Target, dynein light chain from Dracunculus medinensis: MHFAFKGFHRYSSSSNYNQRNQSHKPNIWRNVCQNAKKFHSIPIILRSTNFDDSLRELAYEVTKQALETYVIENEVASHIKRRFDAYAGPPWHCIVGRNFGSHVEYDLYIHFSYDRFAIILFKCG

Starting design, an 89-residue minibinder: SSYLDDLLKKAERAIMEFMAKIDAMIAKGKSKEDKKALAASTRASLEALKAKAEAETDPFLENDKVYVVSKINGLLKFLDEAEKVLAAQ

In silico complex, binder last:
């Protein structure tokens, strides 16, 4: 799970040396954070697809890598498209945004949400 | 949306305040019952914020709604684990 705010993660991983002489007391939040992380990951919501399991998992992994590298949505989409062109043969098309409508025809298609982004990745012809 | 983002910010603040209050209660030697009551109050606040997010019906905000609800559910899981630790003290 992303406990999404920076202070939460820092609180779980460090002592507050300047404010406290409590360095010898147990920090209960370390165990709570660790256990909570076991049960939550980046929210991925599959909407619709005709991909098999391996291609779907590739879409998720490539999207993760794109979002770690790029900030601008069209650069994210370009990265995903190029990775799929290389792995599964061109031409792939990709749309990335937070909120949008779409209607596309496809031979292969996946629509999913990754974190706060909607991703449509498809091959036509 | 700024409204859905504000709901999430409120939920995150409620958890940060819960943690700070629990730390203070431990330092003061407060009972398990007092800490459990704070956890229950915090849970009610998160559930109310989640319900407000779930009430969004604009289809153009569906992705933002799903994201915010998912994040609040993660905070509720954190609270579940916290309650287990507090019960074991």
């Amino acid at each position: 799970m992303h406990f999404a705010f920076k202070g939460f993660h820092r609180y779980s991983s460090s002592s507050n040396y300047n404010q406290r002489n409590q360095s010898h007391k147990p920090n209960i939040w370390r165990n709570v954070c660790q256990n909570a992380k076991k049960f939550h990951s980046i929210p991925i919501i599959l909407r619709s697809t005709n991909f098999d399991d391996s291609l779907r998992e590739l879409a998720y992994e490539v999207t993760k890598q794109a979002l770690e590298t790029y900030v601008i949505e069209n650069e994210v989409a370009s990265h995903i498209k190029r990775r799929f062109d290389a792995y599964a043969g061109p031409p792939w098309h990709c749309i990335v945004g937070r909120n949008f409508g779409s209607h596309v025809e496809y031979d292969l298609y996946i629509h999913f949400s990754y974190d706060r982004f909607a991703i449509i990745l498809f091959k036509c012809g | 949306s700024s409204y859905l983002d504000d709901l999430l910010k409120k939920a995150e603040r409620a958890i940060m305040e819960f943690m700070a209050k629990i730390d203070a209660m431990i330092a003061k030697g407060k009972s398990k019952e007092d800490k459990k009551a704070l956890a229950a109050s915090t849970r009610a606040s998160l559930e109310a914020l989640k319900a407000k997010a779930e009430a969004e019906t604009d289809p153009f905000l569906e992705n933002d709604k799903v994201y915010v609800v998912s994040k609040i559910n993660g905070l509720l899981k954190f609270l579940d684990e916290a309650e287990k630790v507090l019960a074991a003290q």

The site was a largely nonpolar patch formed by the target's helical residues Phe8, Tyr11, Trp29, Val32, Cys33, Ala36 and Phe39, with Phe3 and Phe5 in a nearby loop. A more polar stretch included target Arg47, Ser113, Asp115 and Arg116. The binder met the site with its first and third helices. All structures and binding effects here were computed, not measured, and may be mistaken.

The first mutant was M19G/F78S. Binder Met19 lay against target Phe8, Tyr11 and Trp29, and binder Phe78 against Phe3, Phe8, Trp29, Val32, Cys33 and Ala36. Swapping in the pair gave a weaker predicted binder than the start, which remained the working design. No reliable pose emerged. Losing two large nonpolar side chains probably hollowed out the interface, though their shares could not be separated.

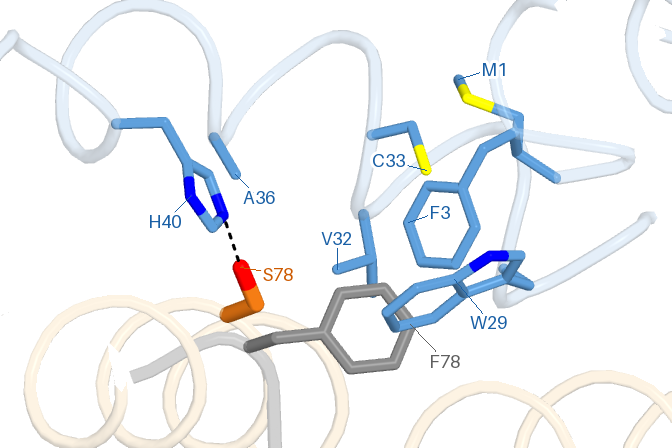
F78S near target Phe3, Trp29, Val32 and Ala36, with the old side chain gray, the new one orange and target residues blue. Only one of the repeated predictions is pictured each time, with dashes for its possible hydrogen bonds; the text counts only contacts that most of the models share.

F78M changed the same phenylalanine alone. The binder bearing it was predicted to perform like the working design, and it was not kept. Met78 touched target Phe8, Val32 and Phe39, suggesting that a flexible nonpolar chain could stand in for the ring.

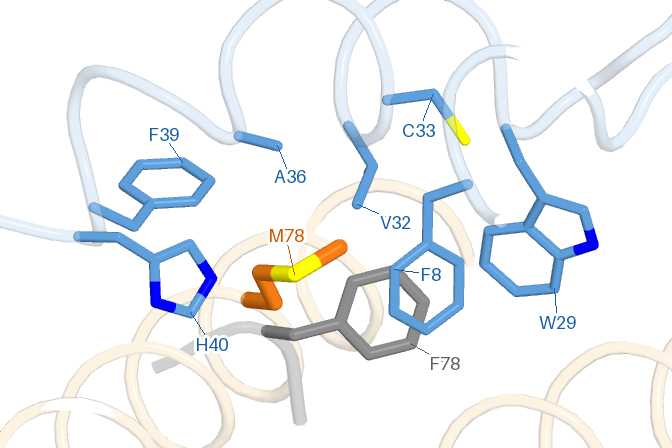
F78M among target Phe8, Val32, Ala36 and Phe39.

M16W replaced a first-helix methionine that rested on target Phe5 and Gly7. The model said the interface held about as well, so the working design stood. Trp16 only grazed target Met1, and its extra bulk apparently found nothing to fill.

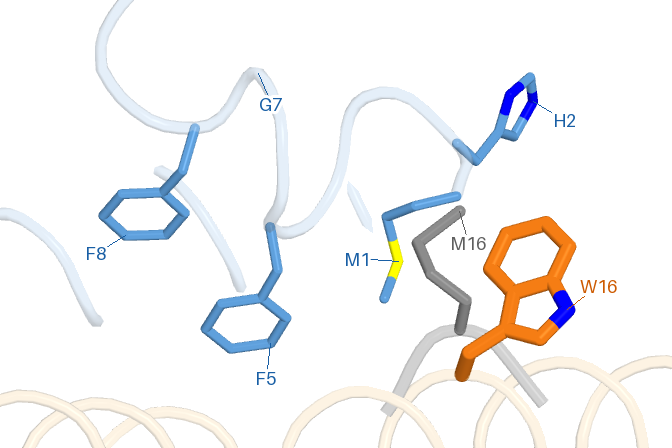
M16W with target Met1, Phe5 and Gly7.

E12A/F78Y altered binder Glu12, which leaned on target Phe5, and Phe78 in the nonpolar patch. With these mutations the binder was expected to bind less readily, and both were dropped. The complex could not be placed with confidence. A hydroxyl among nonpolar residues was a plausible cause, but the loss of Glu12 could also have mattered.

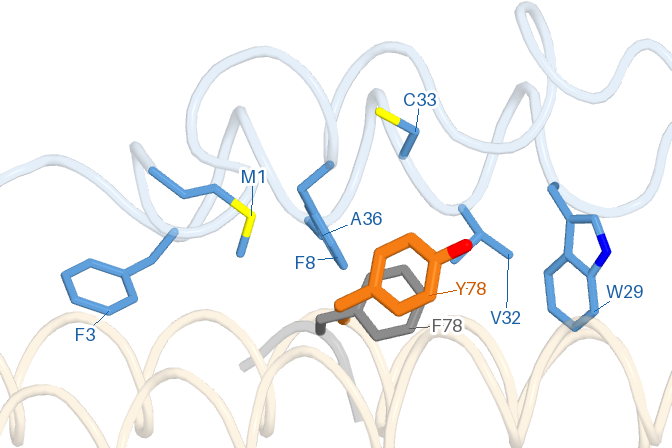
F78Y beside target Phe3, Phe8, Trp29 and Val32.

Q89Y changed the binder's last residue, which just brushed target Ile28. Swapping it in left predicted binding much like that of the working design, which was retained. Tyr89 settled against target Pro26 and Ile28, but binder Ile15 and Phe78 lost touch with Phe8, perhaps offsetting the gain at the rim.

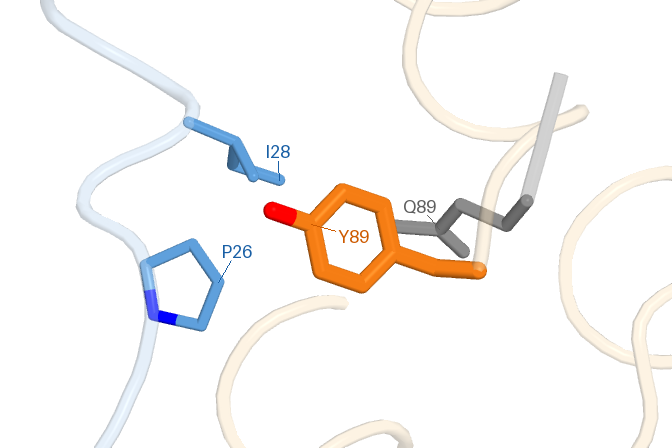
Q89Y next to target Pro26 and Ile28.

A82M lengthened a third-helix alanine that sat against target Val32. In the prediction, this mutant outperformed the working design and replaced it. Met82 reached target Trp29, while binder Phe78 left Trp29 and picked up Phe39. The longer nonpolar chain probably covered the indole ring in a way that alanine could not.

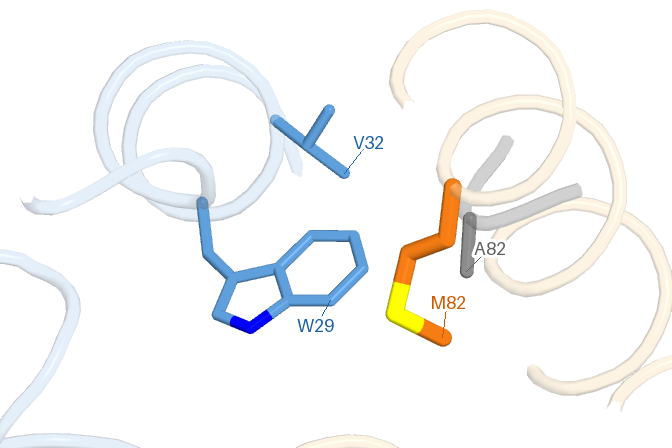
A82M with target Trp29 and Val32.

F78Y then came alone, at a ring now touching target Phe8, Val32, Cys33, Ala36 and Phe39. The model said it weakened the interface, and Phe78 stayed. Tyr78 kept these neighbors except Cys33 but showed no hydrogen bond to the target. Burying a hydroxyl without a partner is costly, which may also explain the earlier E12A/F78Y result.

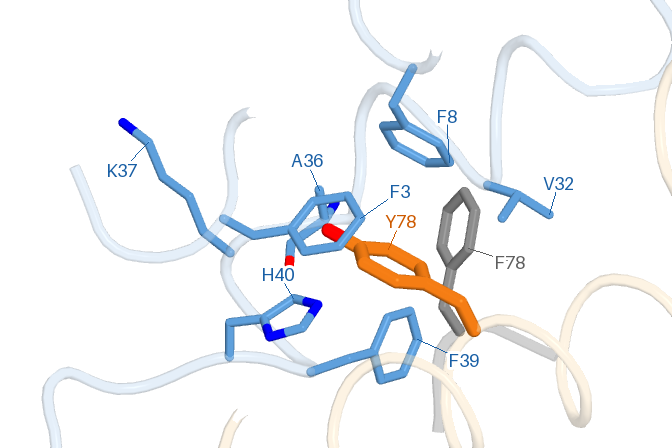
F78Y among target Phe8, Val32, Ala36 and Phe39.

M19I/D64E changed binder Met19, then against target Tyr11 and Trp29, and binder Asp64, which formed salt bridges with Arg98 and Arg116. The mutant was expected to bind less readily and was set aside. Ile19 kept methionine's neighbors and added Phe8, whereas Glu64 scarcely reached Arg116. The lost salt bridges were the more visible cost, although neither mutation was tested alone.

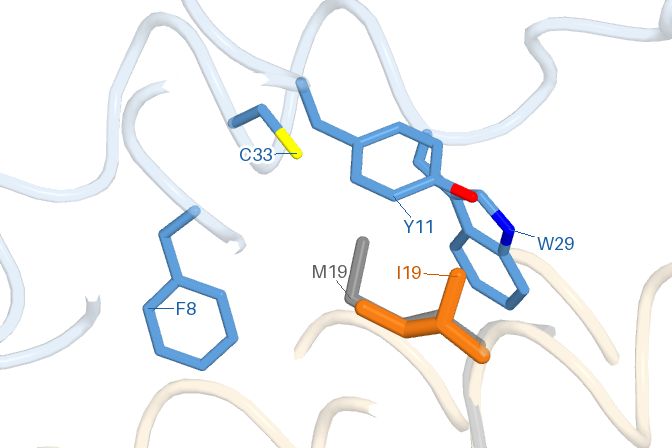
M19I facing target Phe8, Tyr11, Trp29 and Cys33.

F78M returned, now with Met82 present and the old ring against target Phe8, Val32, Cys33, Ala36 and Phe39. Swapping it in produced a stronger predicted binder, which became the working design. Met78 held those contacts apart from Cys33, binder Leu75 gained Phe8, and Met82 gained Val32. Since the mutation had been neutral beside Ala82, its value seemed to depend on its neighbors, with the two flexible methionines perhaps fitting the patch together.

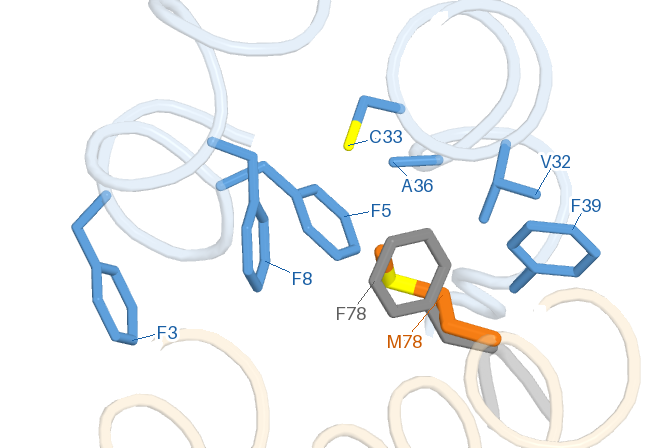
F78M with target Phe8, Val32, Cys33, Ala36 and Phe39.

K77F/Q89F replaced binder Lys77, which lay along target Phe39, and Gln89, at the fringe of Ile28. The binder bearing both underperformed the working design in the prediction and went no further. The new rings met those same target residues, but binder Ile15 and Leu75 lost Phe8, and Ser70 lost a hydrogen bond to the Ser41 backbone. Bulk at the edges may have disturbed the seating of the center.

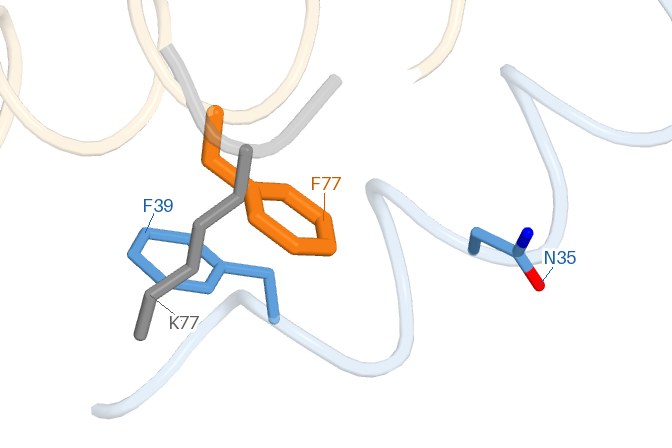
K77F beside target Asn35 and Phe39.

M16D put a charge in place of a methionine touching target Gly7, Phe8 and Tyr11. The model said the interface was about as strong, and Met16 stayed. Asp16 made no lasting target contact, and binder Ile15, Met19 and Leu75 lost Phe8. The contacts did not explain this tolerance, and they showed that losing Phe8 contacts did not always carry a penalty.

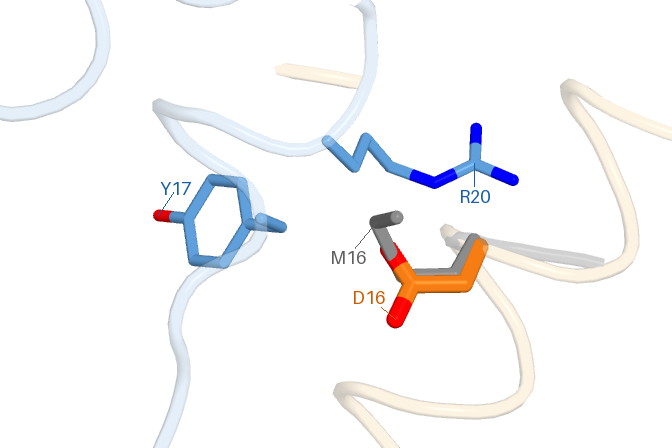
M16D with target Tyr17 and Arg20, the old binder laid onto the new pose.

I22R/M78V changed binder Ile22, which rested on target Trp29, and Met78, set among Phe8, Val32, Ala36 and Phe39. The binder was now predicted to bind far less readily, and the pair was discarded. There was no dependable pose to inspect. Valine may have been too short for the patch, arginine may have brought an unwelcome charge beside Trp29, or both.

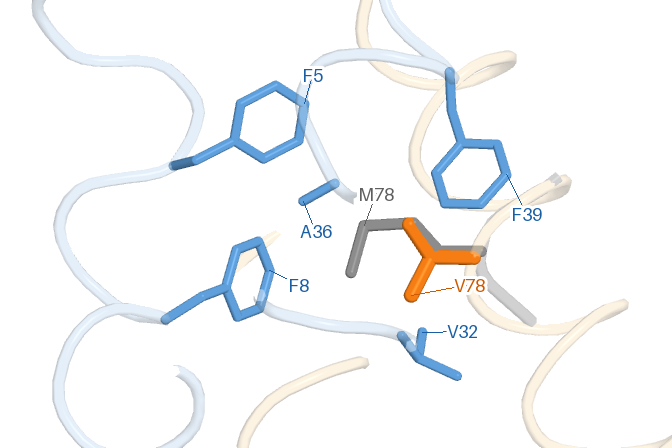
M78V near target Phe8, Val32, Ala36 and Phe39, the mutant laid onto the earlier design's pose.

N63T/E81Y altered both ends of the third helix's contact surface. Binder Asn63 hydrogen-bonded to target Arg47 and Ser113, and Glu81 lay against Val32 and Phe39. Swapping in both gave a stronger predicted binder and a new working design. Thr63 kept the hydrogen bonds and nestled against Ser113 and Arg116, while binder Glu62 gained a salt bridge with Arg47. Tyr81 offered Val32 and Phe39 a ring in place of a carboxylate, a plausibly better match. Either mutation could have supplied the gain.

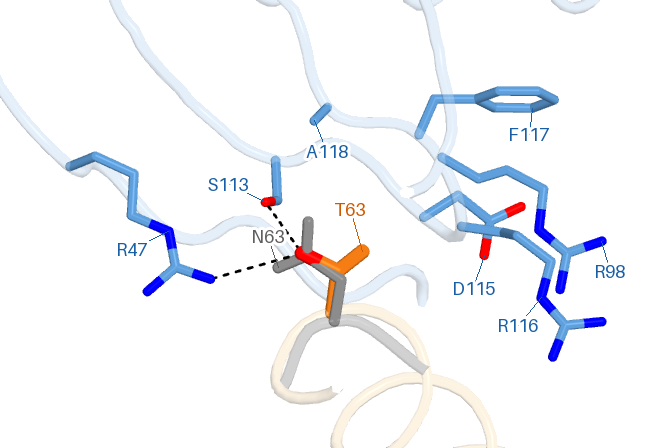
N63T with target Arg47, Ser113 and Arg116.

F60Y/M82E changed binder Phe60, a loop residue in slight contact with target Asn99, and Met82, against Trp29 and Val32. The binder bearing them fell far below the working design in the prediction and was not kept. No trustworthy pose was found. A carboxylate on that nonpolar surface was the likelier cause, though Tyr60 could not be ruled out.

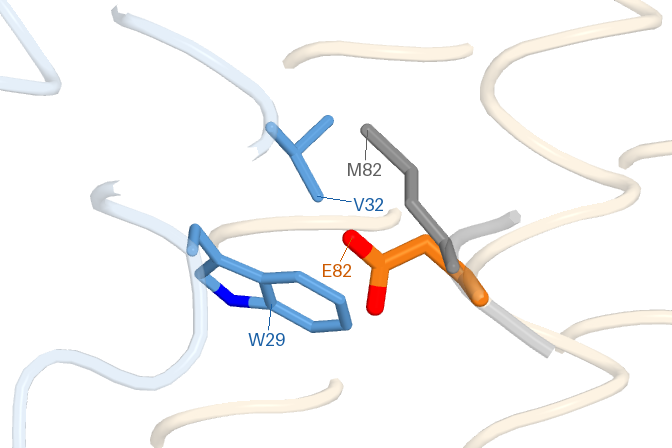
M82E by target Trp29 and Val32, the mutant laid onto the earlier design's pose.

Y67S shortened a binder tyrosine that lay across target Asp115 and Arg116. The model said interface strength was essentially unchanged, so the working design stood. Ser67 hydrogen-bonded to both residues, but binder Thr63 lost its bonds to Arg47 and Ser113, and binder Lys71 came close to the like-charged Arg116. These changes may have canceled out.

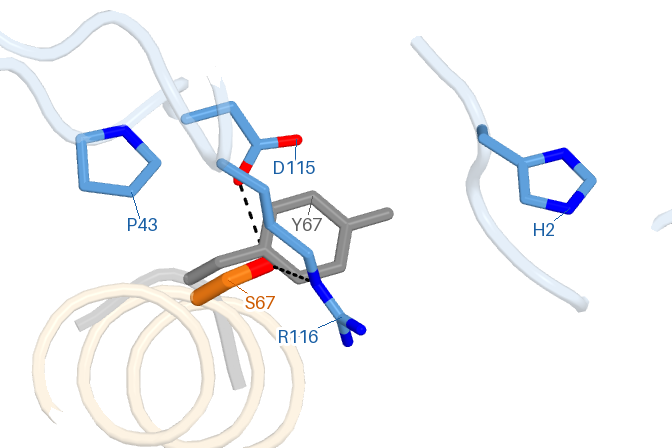
Y67S next to target Asp115 and Arg116.

Y67S/K71V combined that mutation with one at binder Lys71, which only skimmed target His40, Ser41 and Asp115. This mutant was expected to bind more readily, and both mutations were carried forward. Ser67 made the same hydrogen bonds as before, Val71 tucked against target Ala4, Phe5 and His40, and binder Ser70 gained a hydrogen bond to His40. Because Y67S alone had been neutral, the gain pointed to K71V, at least alongside Ser67. Valine probably helped by adding nonpolar contact and removing a positive charge near Arg116.

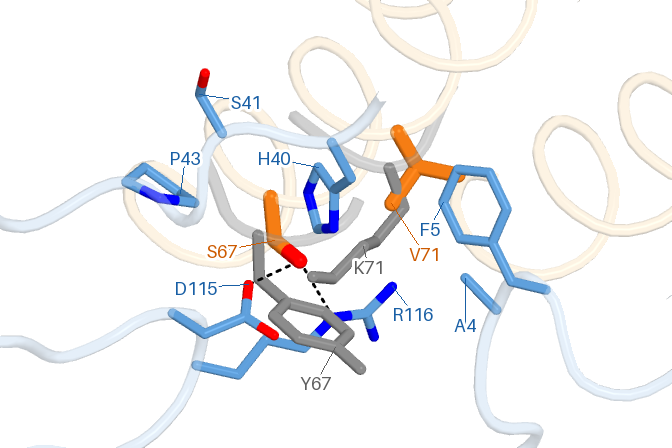
Y67S/K71V with target Ala4, Phe5, His40, Asp115 and Arg116.

I15F/M19F placed rings at binder Ile15, which touched target Phe8, and Met19, which touched Phe8, Tyr11, Trp29 and Cys33. Swapping them in gave a far weaker predicted binder, and the working design was unchanged. The model could not settle on a pose. Two rigid rings a helical turn apart may have overcrowded an already aromatic surface.

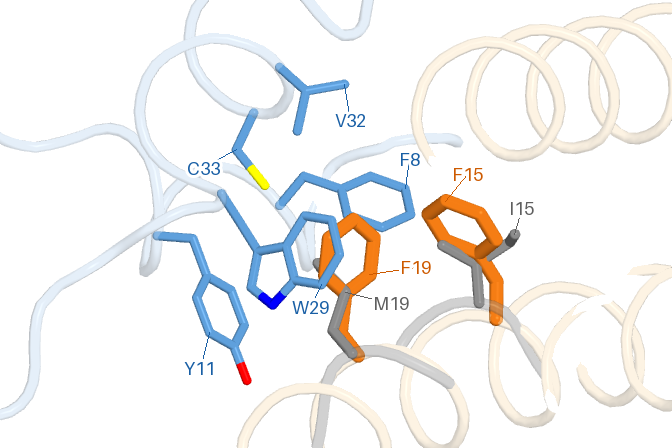
I15F/M19F near target Phe8, Tyr11 and Trp29, the mutant laid onto the earlier design's pose.

K9P replaced a first-helix lysine that hardly reached target His2. The binder bearing it was predicted to outperform the working design and took its place. Pro9 had no persistent target contact, so the contacts offered no explanation. Proline usually disrupts helices, which made this a poor basis for a general rule.

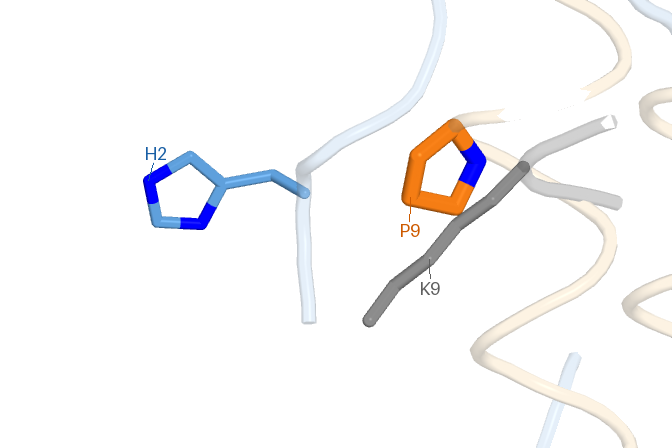
K9P near target His2.

That mutant was the best overall, carrying K9P/N63T/Y67S/K71V/F78M/E81Y/A82M. It had a confidently modeled interface and was predicted to bind far better than the start.

Final design: SSYLDDLLPKAERAIMEFMAKIDAMIAKGKSKEDKKALAASTRASLEALKAKAEAETDPFLETDKVSVVSVINGLLKMLDYMEKVLAAQ

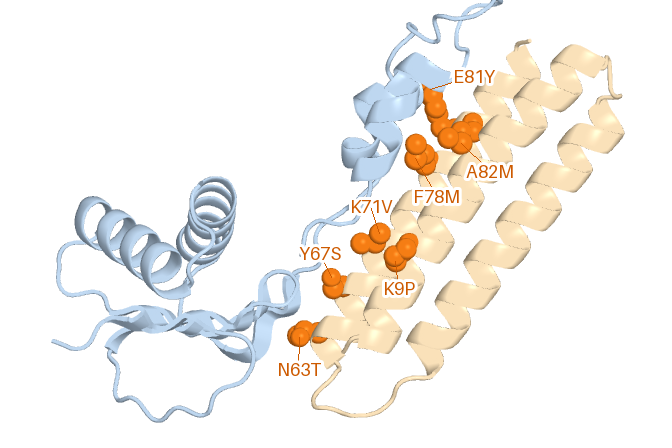
The final complex, with the target pale blue, the binder pale orange and side chains that differ from the start as orange spheres.

Overall, the predictions favored flexible nonpolar side chains over the target's Phe8, Trp29, Val32 and Phe39 patch. The clearest cases were methionine at binder position 82 and, once that was present, at 78. Binder Met19 and Ile22 also covered Trp29, though they were only ever changed in pairs with other residues. At the margins, the favored design had a small nonpolar residue at 71, facing target Ala4 and His40, and tyrosine at 81, which was adopted together with Thr63.

On the polar side, the predictions favored acidic residues near the target's arginines, with binder Asp5 and Asp64 meeting Arg116 and Glu62 meeting Arg47. Position 67 accepted serine or tyrosine, position 16 tolerated very different side chains, and rings at 89 brought no evident benefit. The predictions argued against tyrosine at 78. Less certainly, since the mutations came in pairs, they also argued against short side chains at 78, glycine at 19, charges at 22 or 82, paired rings at 15 and 19, and a longer acid at 64.